# Tuning a minibinder against an OB domain-containing protein

The target was a transport-associated OB type 2 domain-containing protein from Amycolatopsis albispora, and the binder was a 91-residue minibinder.

Target sequence: MVEFDSPYGAAVAKWAGPVSTGEVELEIAELLTWGPTPERAPRLAWREGRIELVGLVESALGDDLFAVRLGSSVVTMEIPTGEEIHGKWILVTIEPGQLTLYPYTS

Starting binder: MKLIVEISPLMYRALQKIIIAMKAGQKISQEEFFEMISDFTPPLAERLRTLLLKRAKSLSKSGSEDDQKGAAFLNNIADFAKAYIKKKESQ

A model of the two together, with the target as the first chain:
Amino acid sequence: MVEFDSPYGAAVAKWAGPVSTGEVELEIAELLTWGPTPERAPRLAWREGRIELVGLVESALGDDLFAVRLGSSVVTMEIPTGEEIHGKWILVTIEPGQLTLYPYTS
Amino acid sequence: MKLIVEISPLMYRALQKIIIAMKAGQKISQEEFFEMISDFTPPLAERLRTLLLKRAKSLSKSGSEDDQKGAAFLNNIADFAKAYIKKKESQ
């Protein structure tokens, strides 16, 4: 587990590659808790033993795959839902072992 | 010690380009695909390949001819991702 800062807050994650500053992709292995939120500011931060992600569901990419926007960033994630969630702000609660960062080449 | 990261839109942009081409019936060459994902590390390209294969599998279960064509398209791009990974790992 490595601590990191982003424009949306401070959190912790596993790394799928060399640990370095730079561009990354997020993977969330399993969603335990997610739902609508009145929050309207993107967030990716450690809070009371869990990581909280707040973002806007911008696109459905097929099946359970969605693009969730955090400002200029986009996180692709699987959200197992039978409902239309496009255009909704969601809060996702993530256990530390569920979050993995994938570095891009520099 | 602070590790500062930027969360990139590049995976999303690649997925969008691939899905748009699929729906428009446009082909993507291996060379065009490699350029599209030129910043991807092998683990990231493998994640992309996994997502494409999962979508292709879902489309292949449909009775729609368009969905069958889409599945074939995505399987072909997934093969390009496999070739990309092999190329990168040999360097």

All structures and outcomes here came from computer predictions, with no laboratory measurement behind them.

The binder's extended N-terminal segment made backbone hydrogen bonds to target Asp5, Gly22 and Val24. Its first helix reached target Glu25, Leu61 and Val74, while the loop at binder positions 39 to 41 lay against target Tyr104 and Thr105. Along the third helix, binder Arg47, Lys54 and Arg55 formed salt bridges with target Glu27, Glu78 and Asp63, respectively. This design served as the first lead.

## 1. Glu6 to Ser and Phe40 to Leu

This design ranked lower than the start. Binder Ser6 kept the backbone bonds to target Gly22 and Val24 but no longer touched Glu23. Binder Leu40 still met target Tyr104, yet hydrogen bonds from binder Met11 to Tyr104 and from binder Asp39 to target Thr105 disappeared. The smaller side chains may have supported this region less well, though neither swap was tested alone.

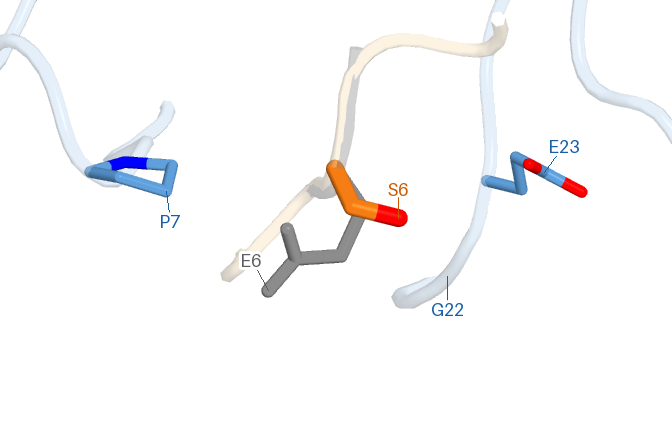
Glu6 to Ser near target Pro7, Gly22 and Glu23, with the old side chain gray, the new one orange and target residues blue. Throughout, dashed lines are the polar contacts of just the one model drawn; only those that persist from model to model count as bonds in the text.

## 2. Glu6 to Leu

The swap was predicted to be harmless, but no improvement, and was not kept. Binder Leu6 rested on target Pro7 instead of Glu23. Its bonds to target Gly22 and Val24 persisted, since they used only the main chain.

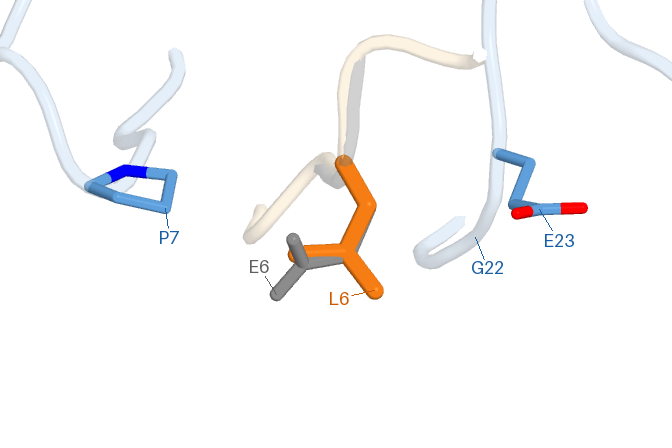
Glu6 to Leu beside target Pro7, Gly22 and Glu23.

## 3. Leu10 to Gly

Predicted affinity increased, and this design became the current lead. At the start of the first helix, binder Leu10 had leaned on target Tyr104, whereas glycine only grazed Tyr104 and Glu25. Binder Asp39 now packed against Tyr104, despite nearing the like charge of target Glu23, and binder Thr41 against target Pro103. Removing bulk probably let that binder loop settle closer.

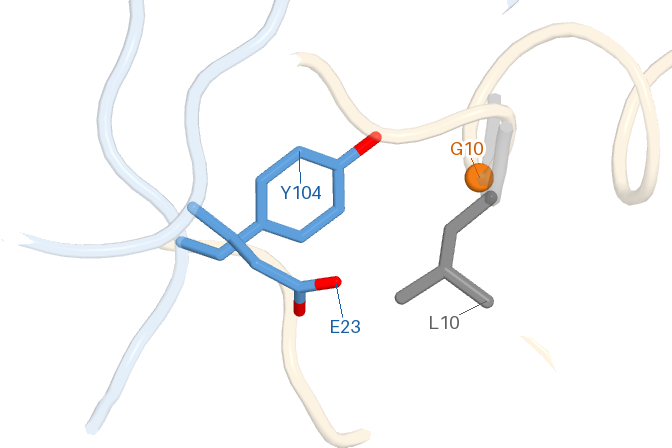
Leu10 to Gly near target Glu23 and Tyr104.

## 4. Met11 to Leu and Thr41 to Arg

The modelled interface improved, and both swaps were carried forward. Binder Leu11 reproduced methionine's contacts with target Glu25 and Tyr104. The longer binder Arg41 reached target Pro18 and hydrogen-bonded to the backbone of Tyr104 rather than Pro103. Binder Ser8 also gained a bond to Tyr104, while binder Tyr12 lost its bonds to target Glu58 and Ser59. Arginine's reach was a plausible contributor, but its effect was not isolated.

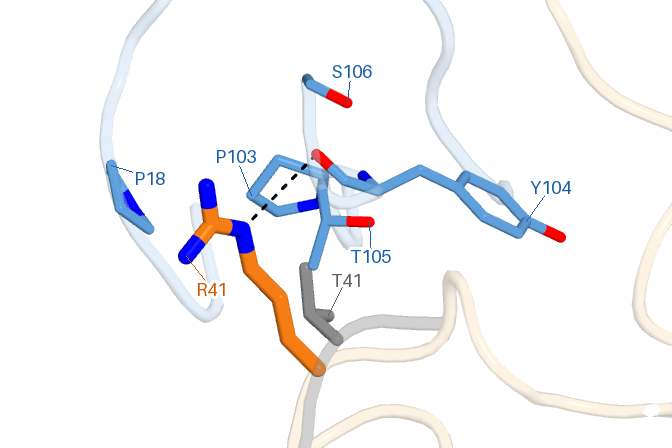
Thr41 to Arg among target Pro18, Pro103, Tyr104 and Thr105.

## 5. Glu6 to Leu

On the current lead, this swap decreased predicted affinity. Binder Leu6 made the same contacts as glutamate, but binder Leu11 lost its backbone hydrogen bond to target Tyr104. Nothing at position 6 explained that loss. The same swap had been neutral in design 2, so its effect appeared to depend on the surrounding sequence.

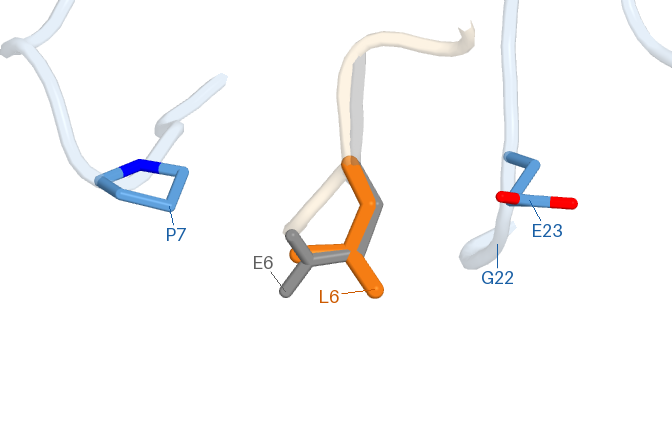
Leu replacing Glu6, with target Pro7, Gly22 and Glu23.

## 6. Ser58 to Thr

The ranking was essentially unchanged, so serine stayed. In the binder's third helix, either hydroxyl could hydrogen-bond to target Asp63. Threonine, with its extra methyl group, also packed against that residue, to no evident benefit.

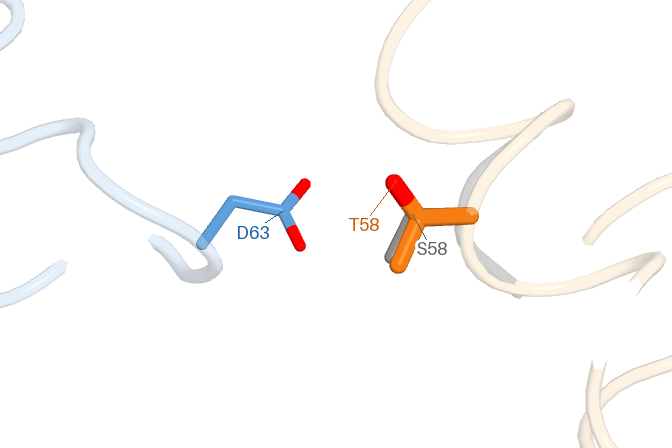
Ser58 to Thr next to target Asp63.

## 7. Leu3 to Lys and Glu6 to Gln

The design ranked level with the current lead and was set aside. Binder Lys3 gave up leucine's packing on target Phe4, Trp15, Ser20 and Thr21, but added backbone pairing with Glu3. Binder Lys2 gained a salt bridge to target Asp5, and binder Gln6 behaved like glutamate. The new polar contacts may have offset the lost packing.

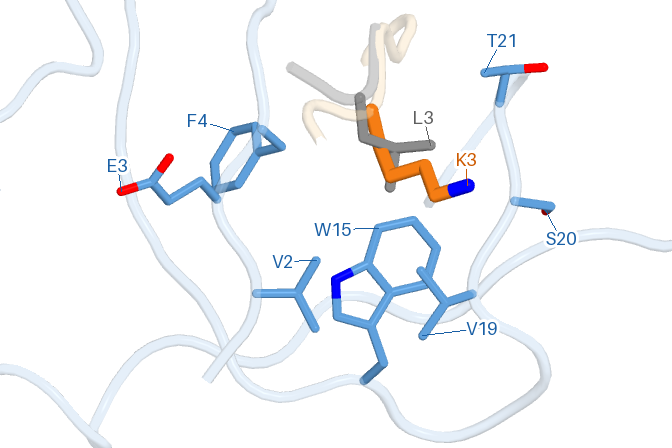
Leu3 to Lys near target Glu3, Phe4, Trp15 and Val19.

## 8. Ile7 to Leu and Leu11 to Phe

The modelled interface held steady, and the current lead stood. Binder Leu7 retained contact with target Tyr8, Leu26 and Ser73, losing Ser6. Binder Phe11 reached target Thr76 but dropped the backbone bond to Glu25, and binder Ser8 lost its bond to target Tyr104. Both positions seemed to tolerate a different hydrophobic shape.

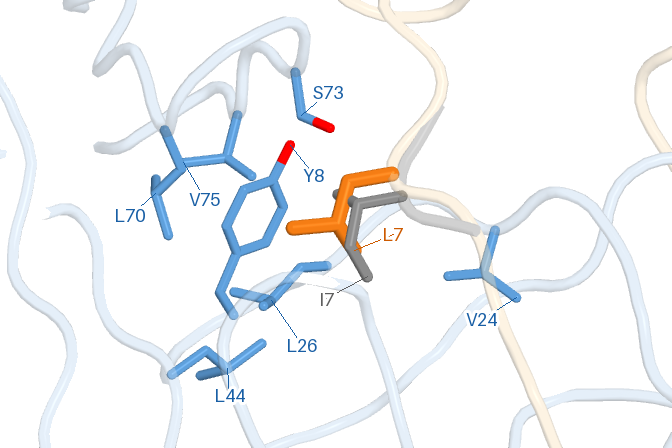
Ile7 to Leu amid target Tyr8, Leu26, Leu70 and Ser73.

## 9. Met1 to Ser, Pro9 to Ser and Leu11 to Met

Together these swaps ranked higher and became the current lead. Just before the first helix, binder Pro9 had only brushed the target. Serine, which can donate hydrogen bonds as proline cannot, bonded to the backbone of target Val74 and packed against it.

The restored binder Met11 kept its hold on target Glu25, lost the bond to Tyr104 and reached Thr76, as did binder Leu15. Binder Ser1 made no lasting contact. Closer engagement of the strand carrying Val74 and Thr76 could explain the gain, though no single swap could be credited.

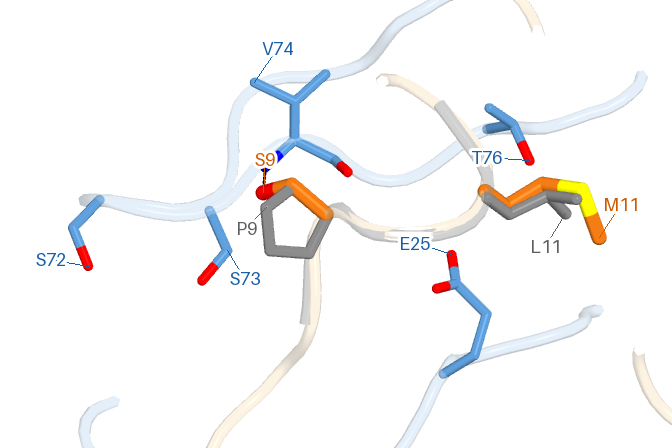
Leu11 to Met and Pro9 to Ser beside target Glu25, Val74 and Thr76.

## 10. Phe40 to Tyr

Predicted affinity stayed about the same, and phenylalanine was retained. Either ring in this binder loop lay against target Tyr104, and the added hydroxyl found no hydrogen-bonding partner on the target.

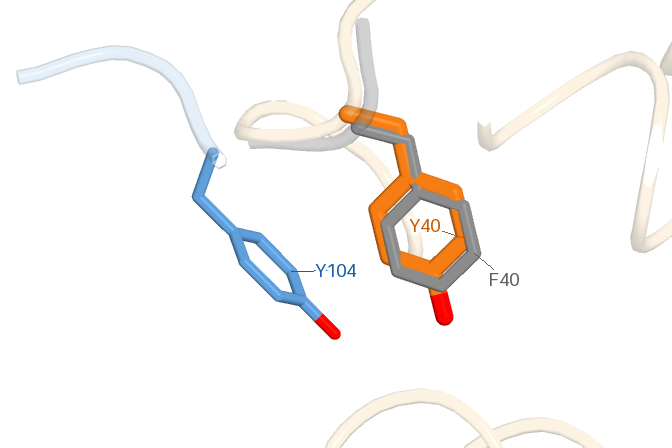
Phe40 to Tyr against target Tyr104.

## 11. Leu3 to Lys, Asp39 to Arg and Tyr84 to Phe

The combination was predicted to be neutral and was not adopted. Binder Arg39 replaced a like-charge encounter with target Glu23 by a salt bridge, but binder Arg41 lost its bond to the backbone of target Tyr104. Binder Lys3 again traded some packing for backbone pairing with target Glu3, while binder position 84 remained without a stable contact. Gains and losses may have cancelled.

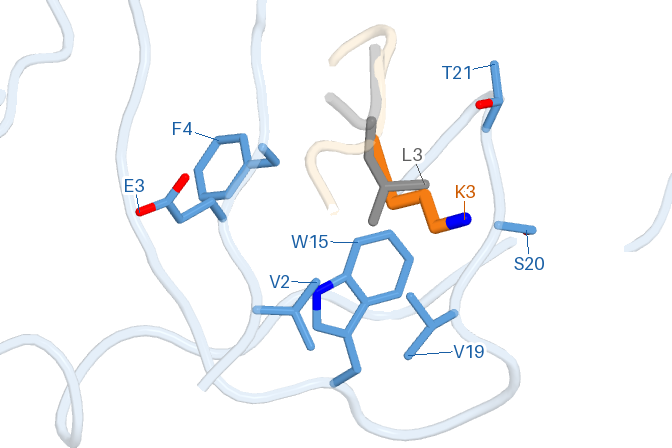
Leu3 to Lys with target Glu3, Trp15, Val19 and Ser20.

## 12. Ser8 to Ile, Gly10 to Leu and Arg41 to Lys

The modelled interface deteriorated. Binder Ile8 packed more widely but had no hydroxyl to bond with target Tyr104. Binder Leu10 pressed on target Glu25 and Tyr104, restoring the bulk whose removal had helped in design 3. Binder Lys41 made backbone-directed hydrogen bonds but lost arginine's packing, and binder Met11 left target Thr76. Crowding near Tyr104 was one possible cause among these changes.

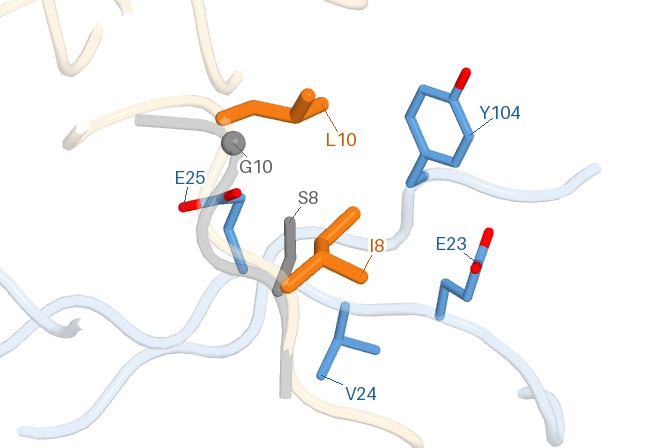
Ser8 to Ile and Gly10 to Leu near target Glu23, Glu25 and Tyr104.

## 13. Ser9 to Gln, Leu15 to Ala and Leu51 to Met

These swaps were jointly predicted to be harmful. Binder Gln9 preserved serine's contacts with target Val74, and binder position 51 hardly touched the target before or after. Binder Ala15 and Met11 both lacked the earlier packing on target Thr76, though binder Tyr12 picked it up. Binder Arg47 also lost a salt bridge to target Glu78. These losses may have mattered, but the three swaps could not be separated.

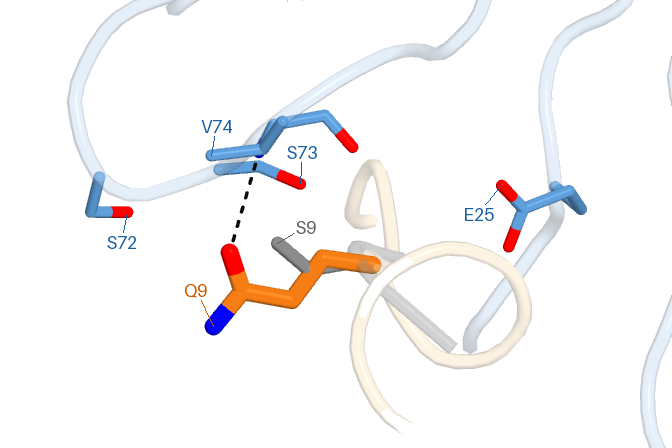
Ser9 to Gln beside target Ser73 and Val74.

## 14. Ile4 to Val and Ser8 to Arg

The design ranked below the current lead. Binder Val4 kept the backbone bond to target Gly22. Binder Arg8 gained a salt bridge to target Glu23 but lost serine's bond to Tyr104, and binder Met11 again left target Thr76. Since design 8 had lost that serine bond without penalty, arginine's size may have been the greater problem.

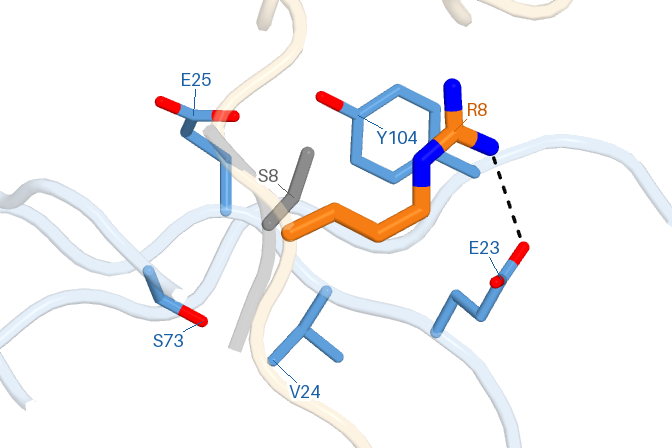
Ser8 to Arg near target Glu23, Val24 and Tyr104.

## 15. Tyr12 to Val

Predicted affinity barely moved, and tyrosine stayed. In the binder's first helix, valine kept target Ala67 and Val74 and exchanged Leu61 for Val75 and Thr76. This largely hydrophobic patch apparently did not require an aromatic ring.

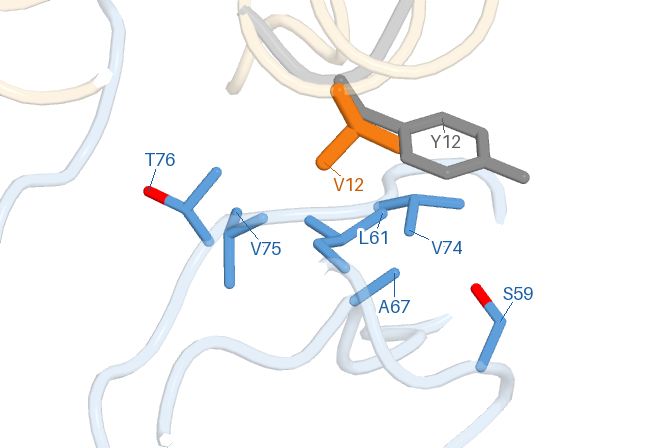
Tyr12 to Val among target Leu61, Ala67, Val74 and Thr76.

## 16. Ile4 to Val, Asp39 to Arg and Arg41 to Glu

This design ranked alongside the current lead without replacing it. Binder Val4 again kept its backbone bond, and binder Arg39 again paired with target Glu23. Binder Glu41 contacted only target Thr105, giving up Pro18, Pro103 and Tyr104. Arginine at 41 was therefore dispensable in this combination, perhaps because Arg39 compensated.

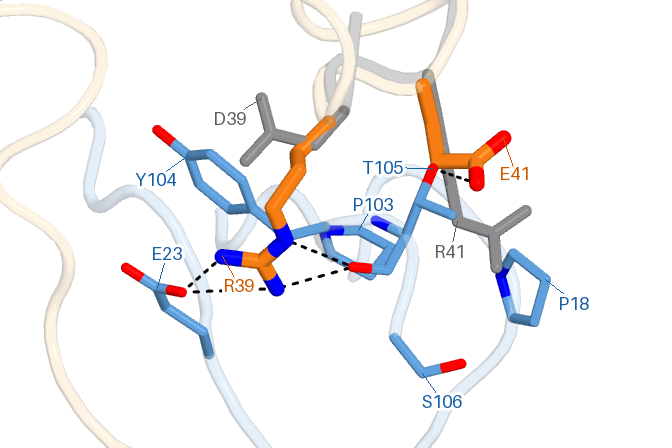
Asp39 to Arg and Arg41 to Glu near target Glu23, Tyr104 and Thr105.

## What the predictions favored

Design 9 was the best overall, ranking far above the start with a confidently predicted interface. It differed from the start by Met1 to Ser, Pro9 to Ser, Leu10 to Gly and Thr41 to Arg.

Final binder: SKLIVEISSGMYRALQKIIIAMKAGQKISQEEFFEMISDFRPPLAERLRTLLLKRAKSLSKSGSEDDQKGAAFLNNIADFAKAYIKKKESQ

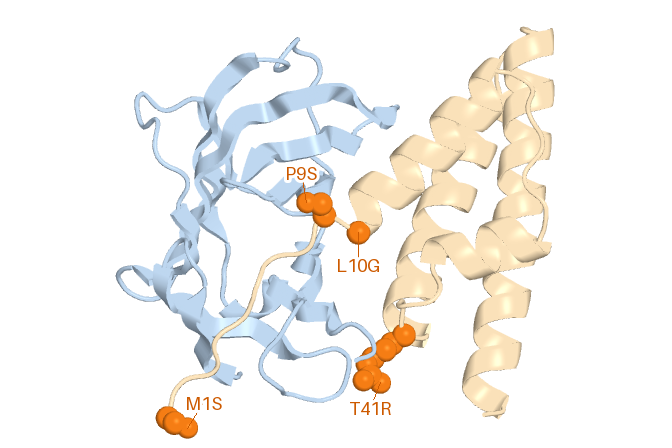
The final complex, with the target pale blue, the binder pale orange and side chains that differ from the start as orange spheres.

The predictions favored an extended binder segment paired through its backbone with target Asp5, Gly22 and Val24, with hydrophobic side chains at binder positions 5 and 7. Near target Tyr104, they favored little bulk: glycine at binder position 10, the only gain traced to a single swap, and serine at 8.

The best design also placed serine at binder position 9 against target Val74, and hydrophobic residues at 11, 12 and 15 across target Glu25, Leu61, Val74 and Thr76. Either phenylalanine or tyrosine at binder position 40 suited target Tyr104, while arginine at 41 was compatible but replaceable. Basic binder residues at 47, 54 and 55 complemented target Glu27, Glu78 and Asp63, although they were never varied.

The predictions argued against large side chains at binder positions 8 and 10, leucine at 6 in an improved design and, less certainly, smaller residues at 15 or 40. They also gave no reason to pursue a salt bridge to target Glu23, since no design that added one ranked higher.